# Nanobody mutations against a PadR family regulator

The target was a PadR family transcriptional regulator from Erysipelotrichaceae, possibly a single domain of it.

Target sequence: MRKRTDFFRIEMLALKLLQAGDQYGYEISQEIAKRTENFFRIREGILYPVLYRLEDNGYISSEKKNTSVRQVKVYYHLEDKGREYLESLYDYYRKSVDCIDRFMEIDRKKGA

Starting nanobody, numbered sequentially along the chain: EVQLVESGGGLVQAGGSLRLSCVASGINIGSDMMAWYRQPPGNERDWVATIDEGRGYYADSVKGRFTVSRDNAKNTLYLQMNSLEPEDTATYYCWDVDNDIWGQGTLVTVSS

All structures and binding outcomes described here were computed, and none was measured.

1. Due to Thr50→Lys + Asp100→Tyr, the predicted interaction was severely undermined. In the binder's CDR2, Thr50 had hydrogen-bonded to the backbone of target Gly45 and rested against Pro49, whereas CDR3 Asp100 had no stable partner. The mutant could not be placed reliably, perhaps because lysine was too long for a site so close to the target helix.

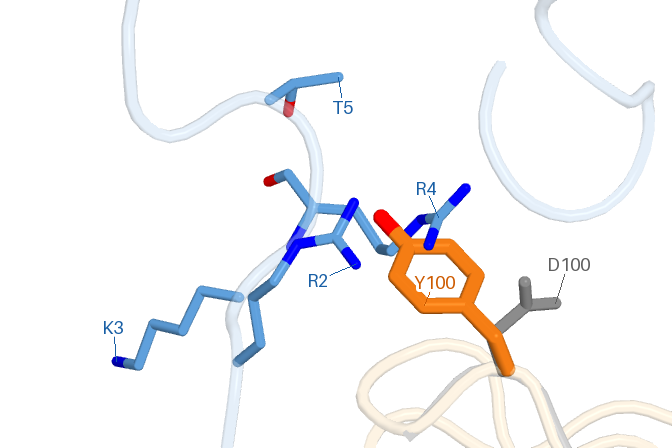
Asp100→Tyr overlaid on the earlier pose near target Arg2, Lys3, Arg4 and Thr5, with the old side chain gray, the new one orange and target residues blue. Throughout, dashed lines are the polar contacts of just the one model drawn; the text counts only contacts that most of the models share.

2. Provided Thr50→His + Arg55→Ile were present, the binder's modelled hold loosened greatly. Histidine replaced the small hydroxyl-bearing side chain beside target Gly45, and isoleucine could not reproduce the salt bridge from CDR2 Arg55 to target Asp56. No dependable pose emerged, and either mutation could have been responsible.

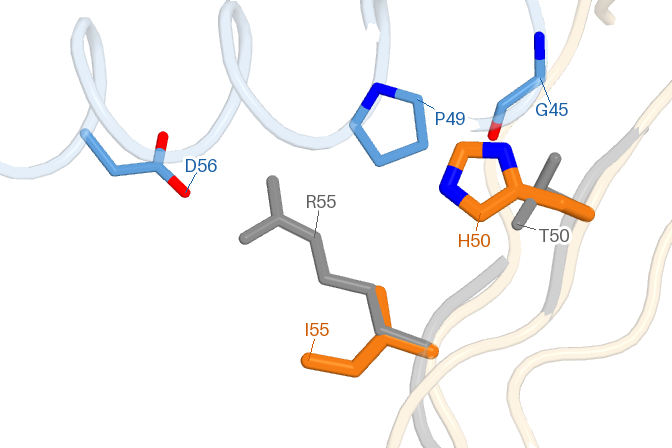
Thr50→His + Arg55→Ile overlaid on the earlier pose, with target Gly45, Pro49 and Asp56.

3. According to the structural model, Asp32→Leu + Thr50→Val sharply decreased binding, leaving the pose uncertain. CDR1 Asp32 had made no lasting contact. Valine matches threonine in shape but lacks its hydroxyl, suggesting that the hydrogen bond to target Gly45 mattered, although Leu32 may have contributed.

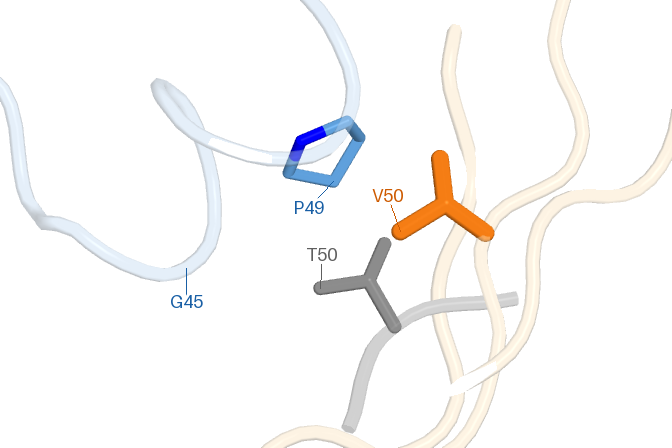
Thr50→Val beside target Gly45 and Pro49.

4. Here Asp52→Ser + Asp100→Gly were examined, and predicted binding was greatly diminished. Serine removed the charge with which CDR2 Asp52 had paired with target Arg53, while glycine may have made CDR3 more flexible. Without a reliable pose, neither explanation could be checked.

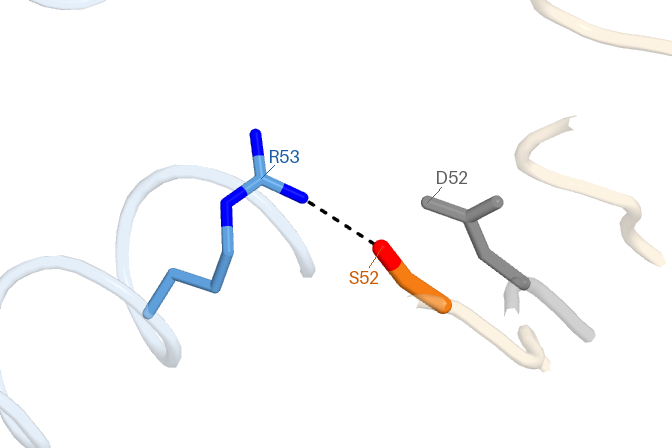
Asp52→Ser beside target Arg53.

5. Once Asp32→Ala + Tyr57→Glu were adopted, the binder was predicted to bind far more loosely, in no well-defined orientation. The ring of CDR2 Tyr57 had lain against target Pro49 and Tyr52. Glutamate was probably a poor substitute on this largely nonpolar patch, though the effect of Ala32 was not separated.

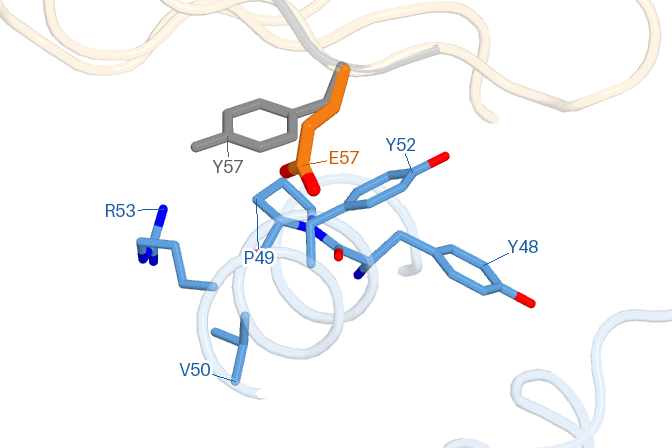
Tyr57→Glu overlaid on the earlier pose, with target Tyr48, Pro49, Val50, Tyr52 and Arg53.

6. Due to Asp98→Ile + Asp100→Asn, the computed interaction was badly weakened and no trustworthy pose remained. CDR3 Asp98 had only grazed target Arg2, Lys3 and Arg4, so direct contacts explained little. Removing two negative charges may have reduced attraction to this basic N-terminal segment.

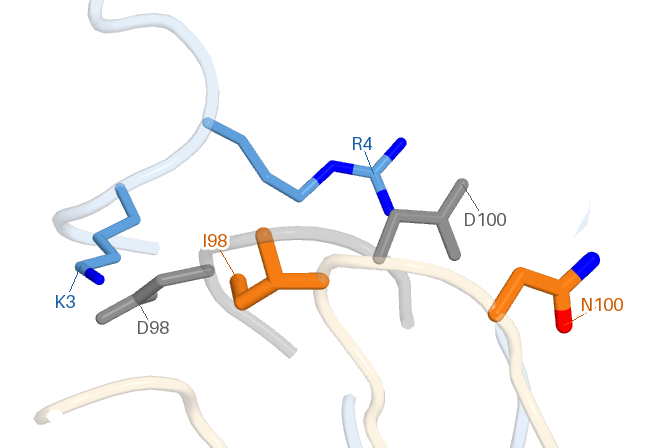
Asp98→Ile + Asp100→Asn near target Lys3 and Arg4.

7. With Asp52→Arg + Asp98→Gly present, the predicted hold slackened drastically, and the binder could not be positioned with confidence. Arginine put a positive charge where aspartate had paired with target Arg53, plausibly causing repulsion. Glycine also removed an acid near the target's basic N-terminus.

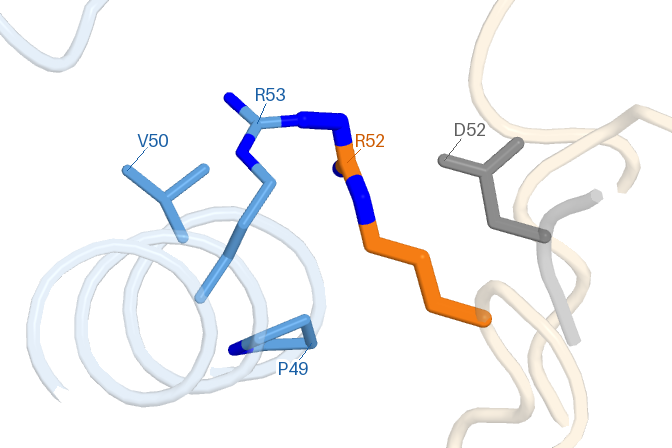
Arg in place of Asp52 (Asp52→Arg), with target Pro49, Val50 and Arg53.

8. In the structural model, Arg55→Tyr + Asp100→Asn decreased binding, though less severely than the preceding mutations. Tyrosine could not supply the positive charge that had engaged target Asp56, and asparagine neutralized a CDR3 acid. The pose was again unresolved, and the starting sequence remained the current lead.

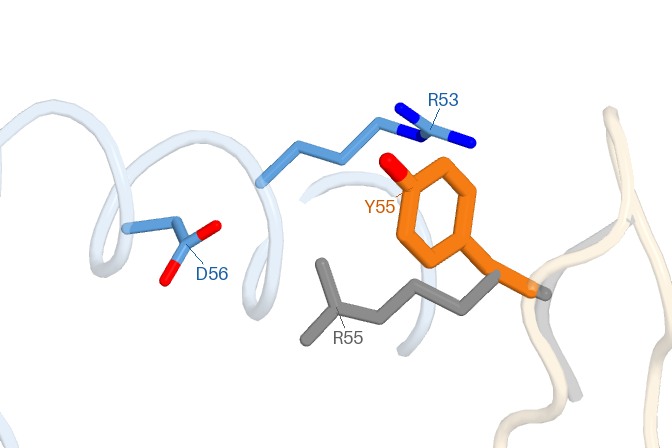
Arg55→Tyr beside target Arg53 and Asp56.

9. Tyr58→Phe + Val97→Ala were examined next, and predicted binding was enhanced. CDR2 residue 58, previously just brushing target Tyr52, now hydrogen-bonded to it through the binder's backbone. CDR3 Ala97 kept valine's contact with target Ile46, while framework Tyr37 lost its packing against target Arg43. The smaller side chains may have let the binder settle differently. This design became the current lead.

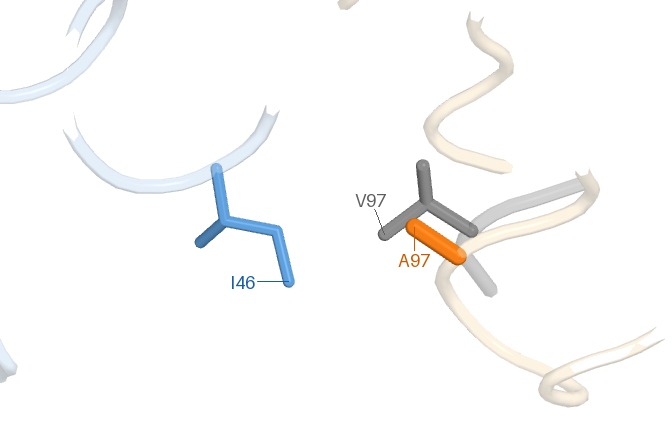
Val97→Ala beside target Ile46.

10. Once Ala97→Val + Asn99→Glu were introduced, the binder was expected to bind more loosely than the current lead. Valine still touched target Ile46, while Glu99 lost asparagine's faint contact with target Lys3 and found no stable partner despite its charge. The result was consistent with a preference for alanine at position 97 but did not isolate it.

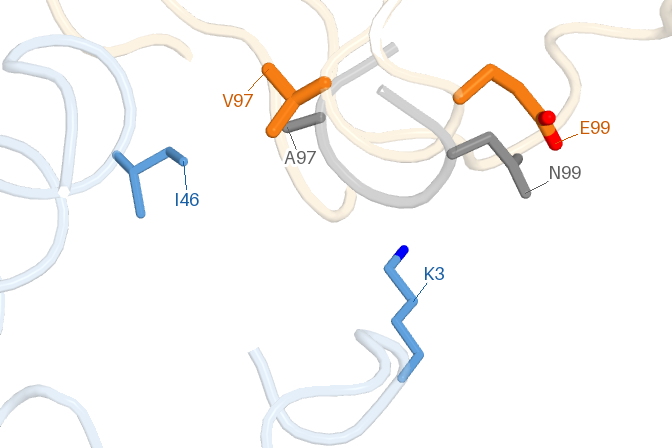
Ala97→Val + Asn99→Glu with target Lys3 and Ile46.

11. Owing to Thr50→His + Asn99→His, the modelled interaction was heavily undermined, with no credible pose. Binder Asn99 had scarcely reached target Lys3, whereas Thr50 had engaged Gly45 and Pro49. Together with designs 1–3, this pointed to the loss of threonine as the likelier cause.

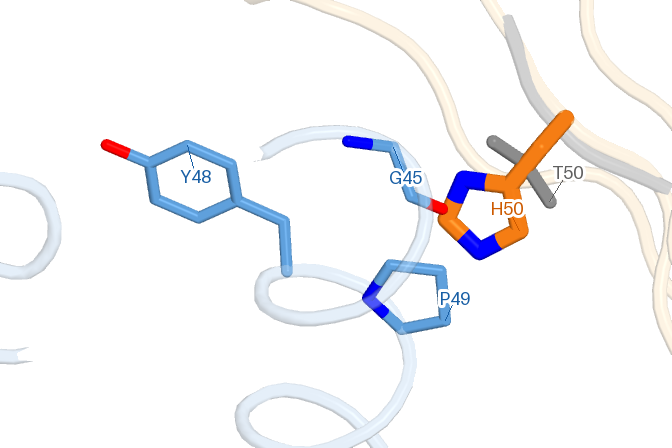
Thr50→His overlaid on the earlier pose, with target Gly45, Tyr48 and Pro49.

12. Provided Met33→Ala + Asp52→Leu were present, the predicted hold tightened. CDR1 Met33 had packed against target Ile46 and Pro49, whereas alanine only skimmed Phe7 and Ile46. Leu52 exchanged the Arg53 salt bridge for nonpolar contact with target Phe7, possibly using space vacated by methionine.

Binder Glu53 took over the pairing with target Arg53, Trp47 reached target Pro49, and Asp98 hydrogen-bonded to target Thr5. These gains apparently outweighed the hydrogen bonds lost from binder Tyr57 to target Arg53 and from binder Phe58 to target Tyr52. This design became the current lead.

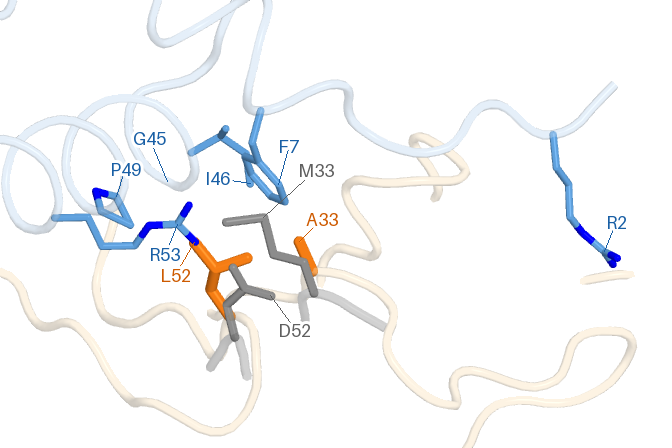
Met33→Ala + Asp52→Leu with target Arg2, Phe7, Gly45, Ile46, Pro49 and Arg53.

13. According to the model, Ile27→Leu + Tyr57→Gly greatly decreased binding. Binder Tyr57 had covered target Pro49, Tyr52 and Arg53, but glycine retained only a marginal contact with Tyr52. CDR1 residue 27 lost its slight contact with target Arg2, and a salt bridge that binder Asp100 had by then formed with target Arg43 disappeared. Removal of the ring was probably the larger cost.

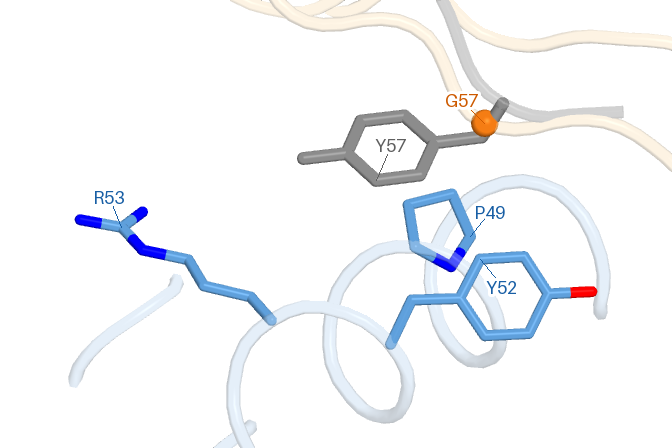
Tyr57→Gly with target Pro49, Tyr52 and Arg53.

14. Here Ile27→Pro + Tyr57→Arg were examined, and computed binding was strongly diminished, with no settled pose. Arginine replaced the aromatic ring with a positive charge near target Arg53, and proline may have distorted CDR1. As with glutamate and glycine, the result suggested that binder position 57 needed its ring.

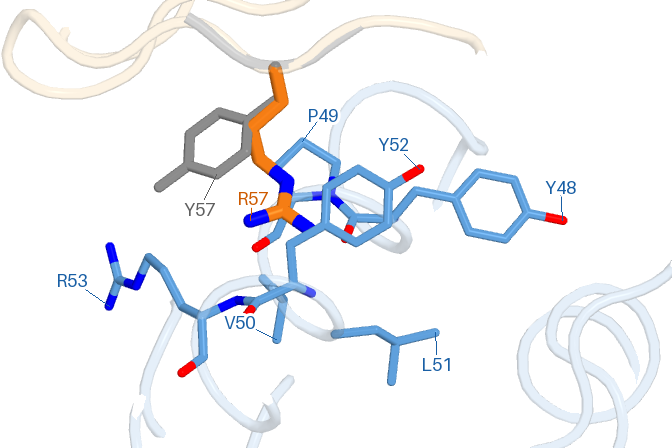
Tyr57→Arg overlaid on the earlier pose, with target Tyr48, Pro49, Val50, Leu51, Tyr52 and Arg53.

15. Once Leu52→Lys + Arg55→Leu were adopted, the binder was predicted to bind more loosely. Lys52 gave up the contact with target Phe7, and Leu55 lost the Asp56 salt bridge, merely grazing target Arg53. The links from binder Glu53 to target Arg53 and binder Asp98 to target Thr5 also vanished. New contacts from binder Trp47 and Phe58 to target Tyr52, and from binder Glu87 to target Arg70, evidently did not compensate.

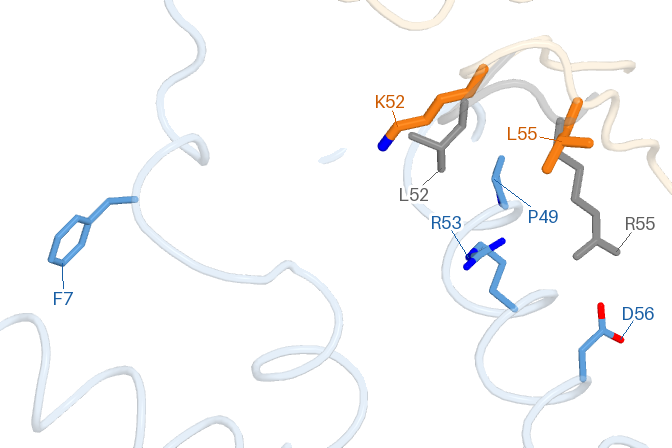
Leu52→Lys + Arg55→Leu with target Phe7, Pro49, Arg53 and Asp56.

16. Due to Leu52→Tyr + Phe58→Tyr, the predicted interaction was reinforced. Where leucine had packed only against target Phe7, binder Tyr52 also met Thr5 and hydrogen-bonded to the Phe7 backbone. Binder Tyr58 regained the backbone hydrogen bond to target Tyr52, which phenylalanine had also made in design 9.

Binder Ala33, Trp47 and Tyr57 gained packing against target Thr5, Tyr52 and Phe7, respectively, while target Arg53 lost its contacts with binder Glu53 and Tyr57. A ring bearing a hydroxyl plausibly suited position 52, although the two mutations were not tested separately. This design became the current lead.

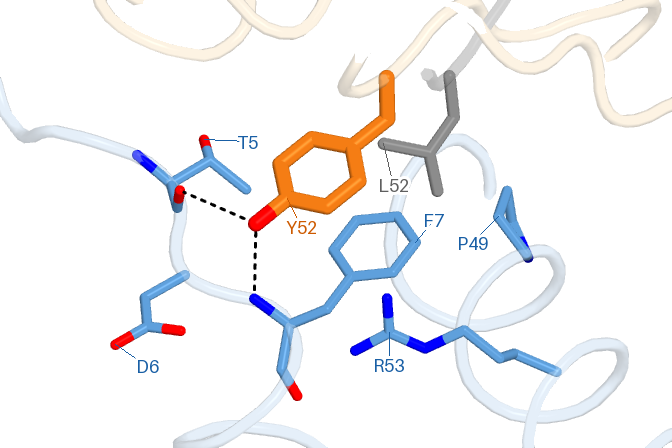
Leu52→Tyr with target Thr5, Asp6, Phe7, Pro49 and Arg53.

Design 16 was the best overall, with a confidently modelled interface and far better predicted binding than the start. Its net changes were Met33→Ala + Asp52→Tyr + Val97→Ala.

Final sequence: EVQLVESGGGLVQAGGSLRLSCVASGINIGSDAMAWYRQPPGNERDWVATIYEGRGYYADSVKGRFTVSRDNAKNTLYLQMNSLEPEDTATYYCWDADNDIWGQGTLVTVSS

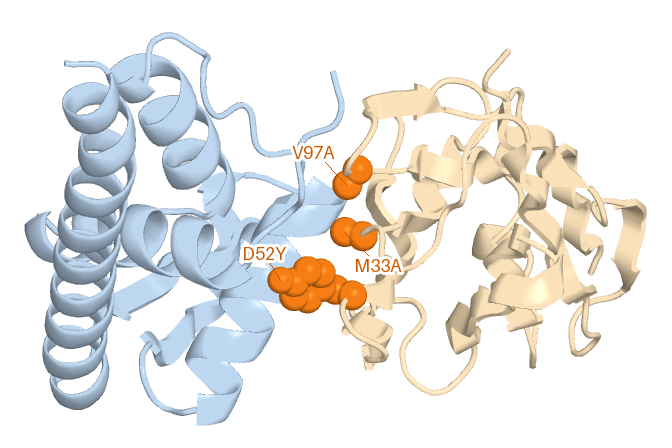
The final complex, with the target pale blue, the binder pale orange and side chains differing from the start as orange spheres.

Against the target helix spanning Glu44 to Asp56, the predictions favored close packing and a few well-placed polar groups. Binder Thr50 and Tyr37 hydrogen-bonded to the Gly45 backbone, Trp47 and Tyr57 covered Pro49 with aromatic rings, Trp95 and the small Ala97 met Ile46, and Arg55 paired with Asp56. Near target Thr5 and Phe7, they favored tyrosine at binder position 52 together with alanine at 33, even without a salt bridge to target Arg53.

The target's basic residues were matched by acids in the final model: binder Asp32 and Asp98 paired with Arg2, Asp100 with Arg43, and Asp60 with Lys64. Because every design combined mutations, individual preferences remained inferences. The predictions disfavored designs that replaced binder Thr50, Arg55 or Tyr57, placed a positive charge at position 52, or removed the acids at 32, 98 or 100.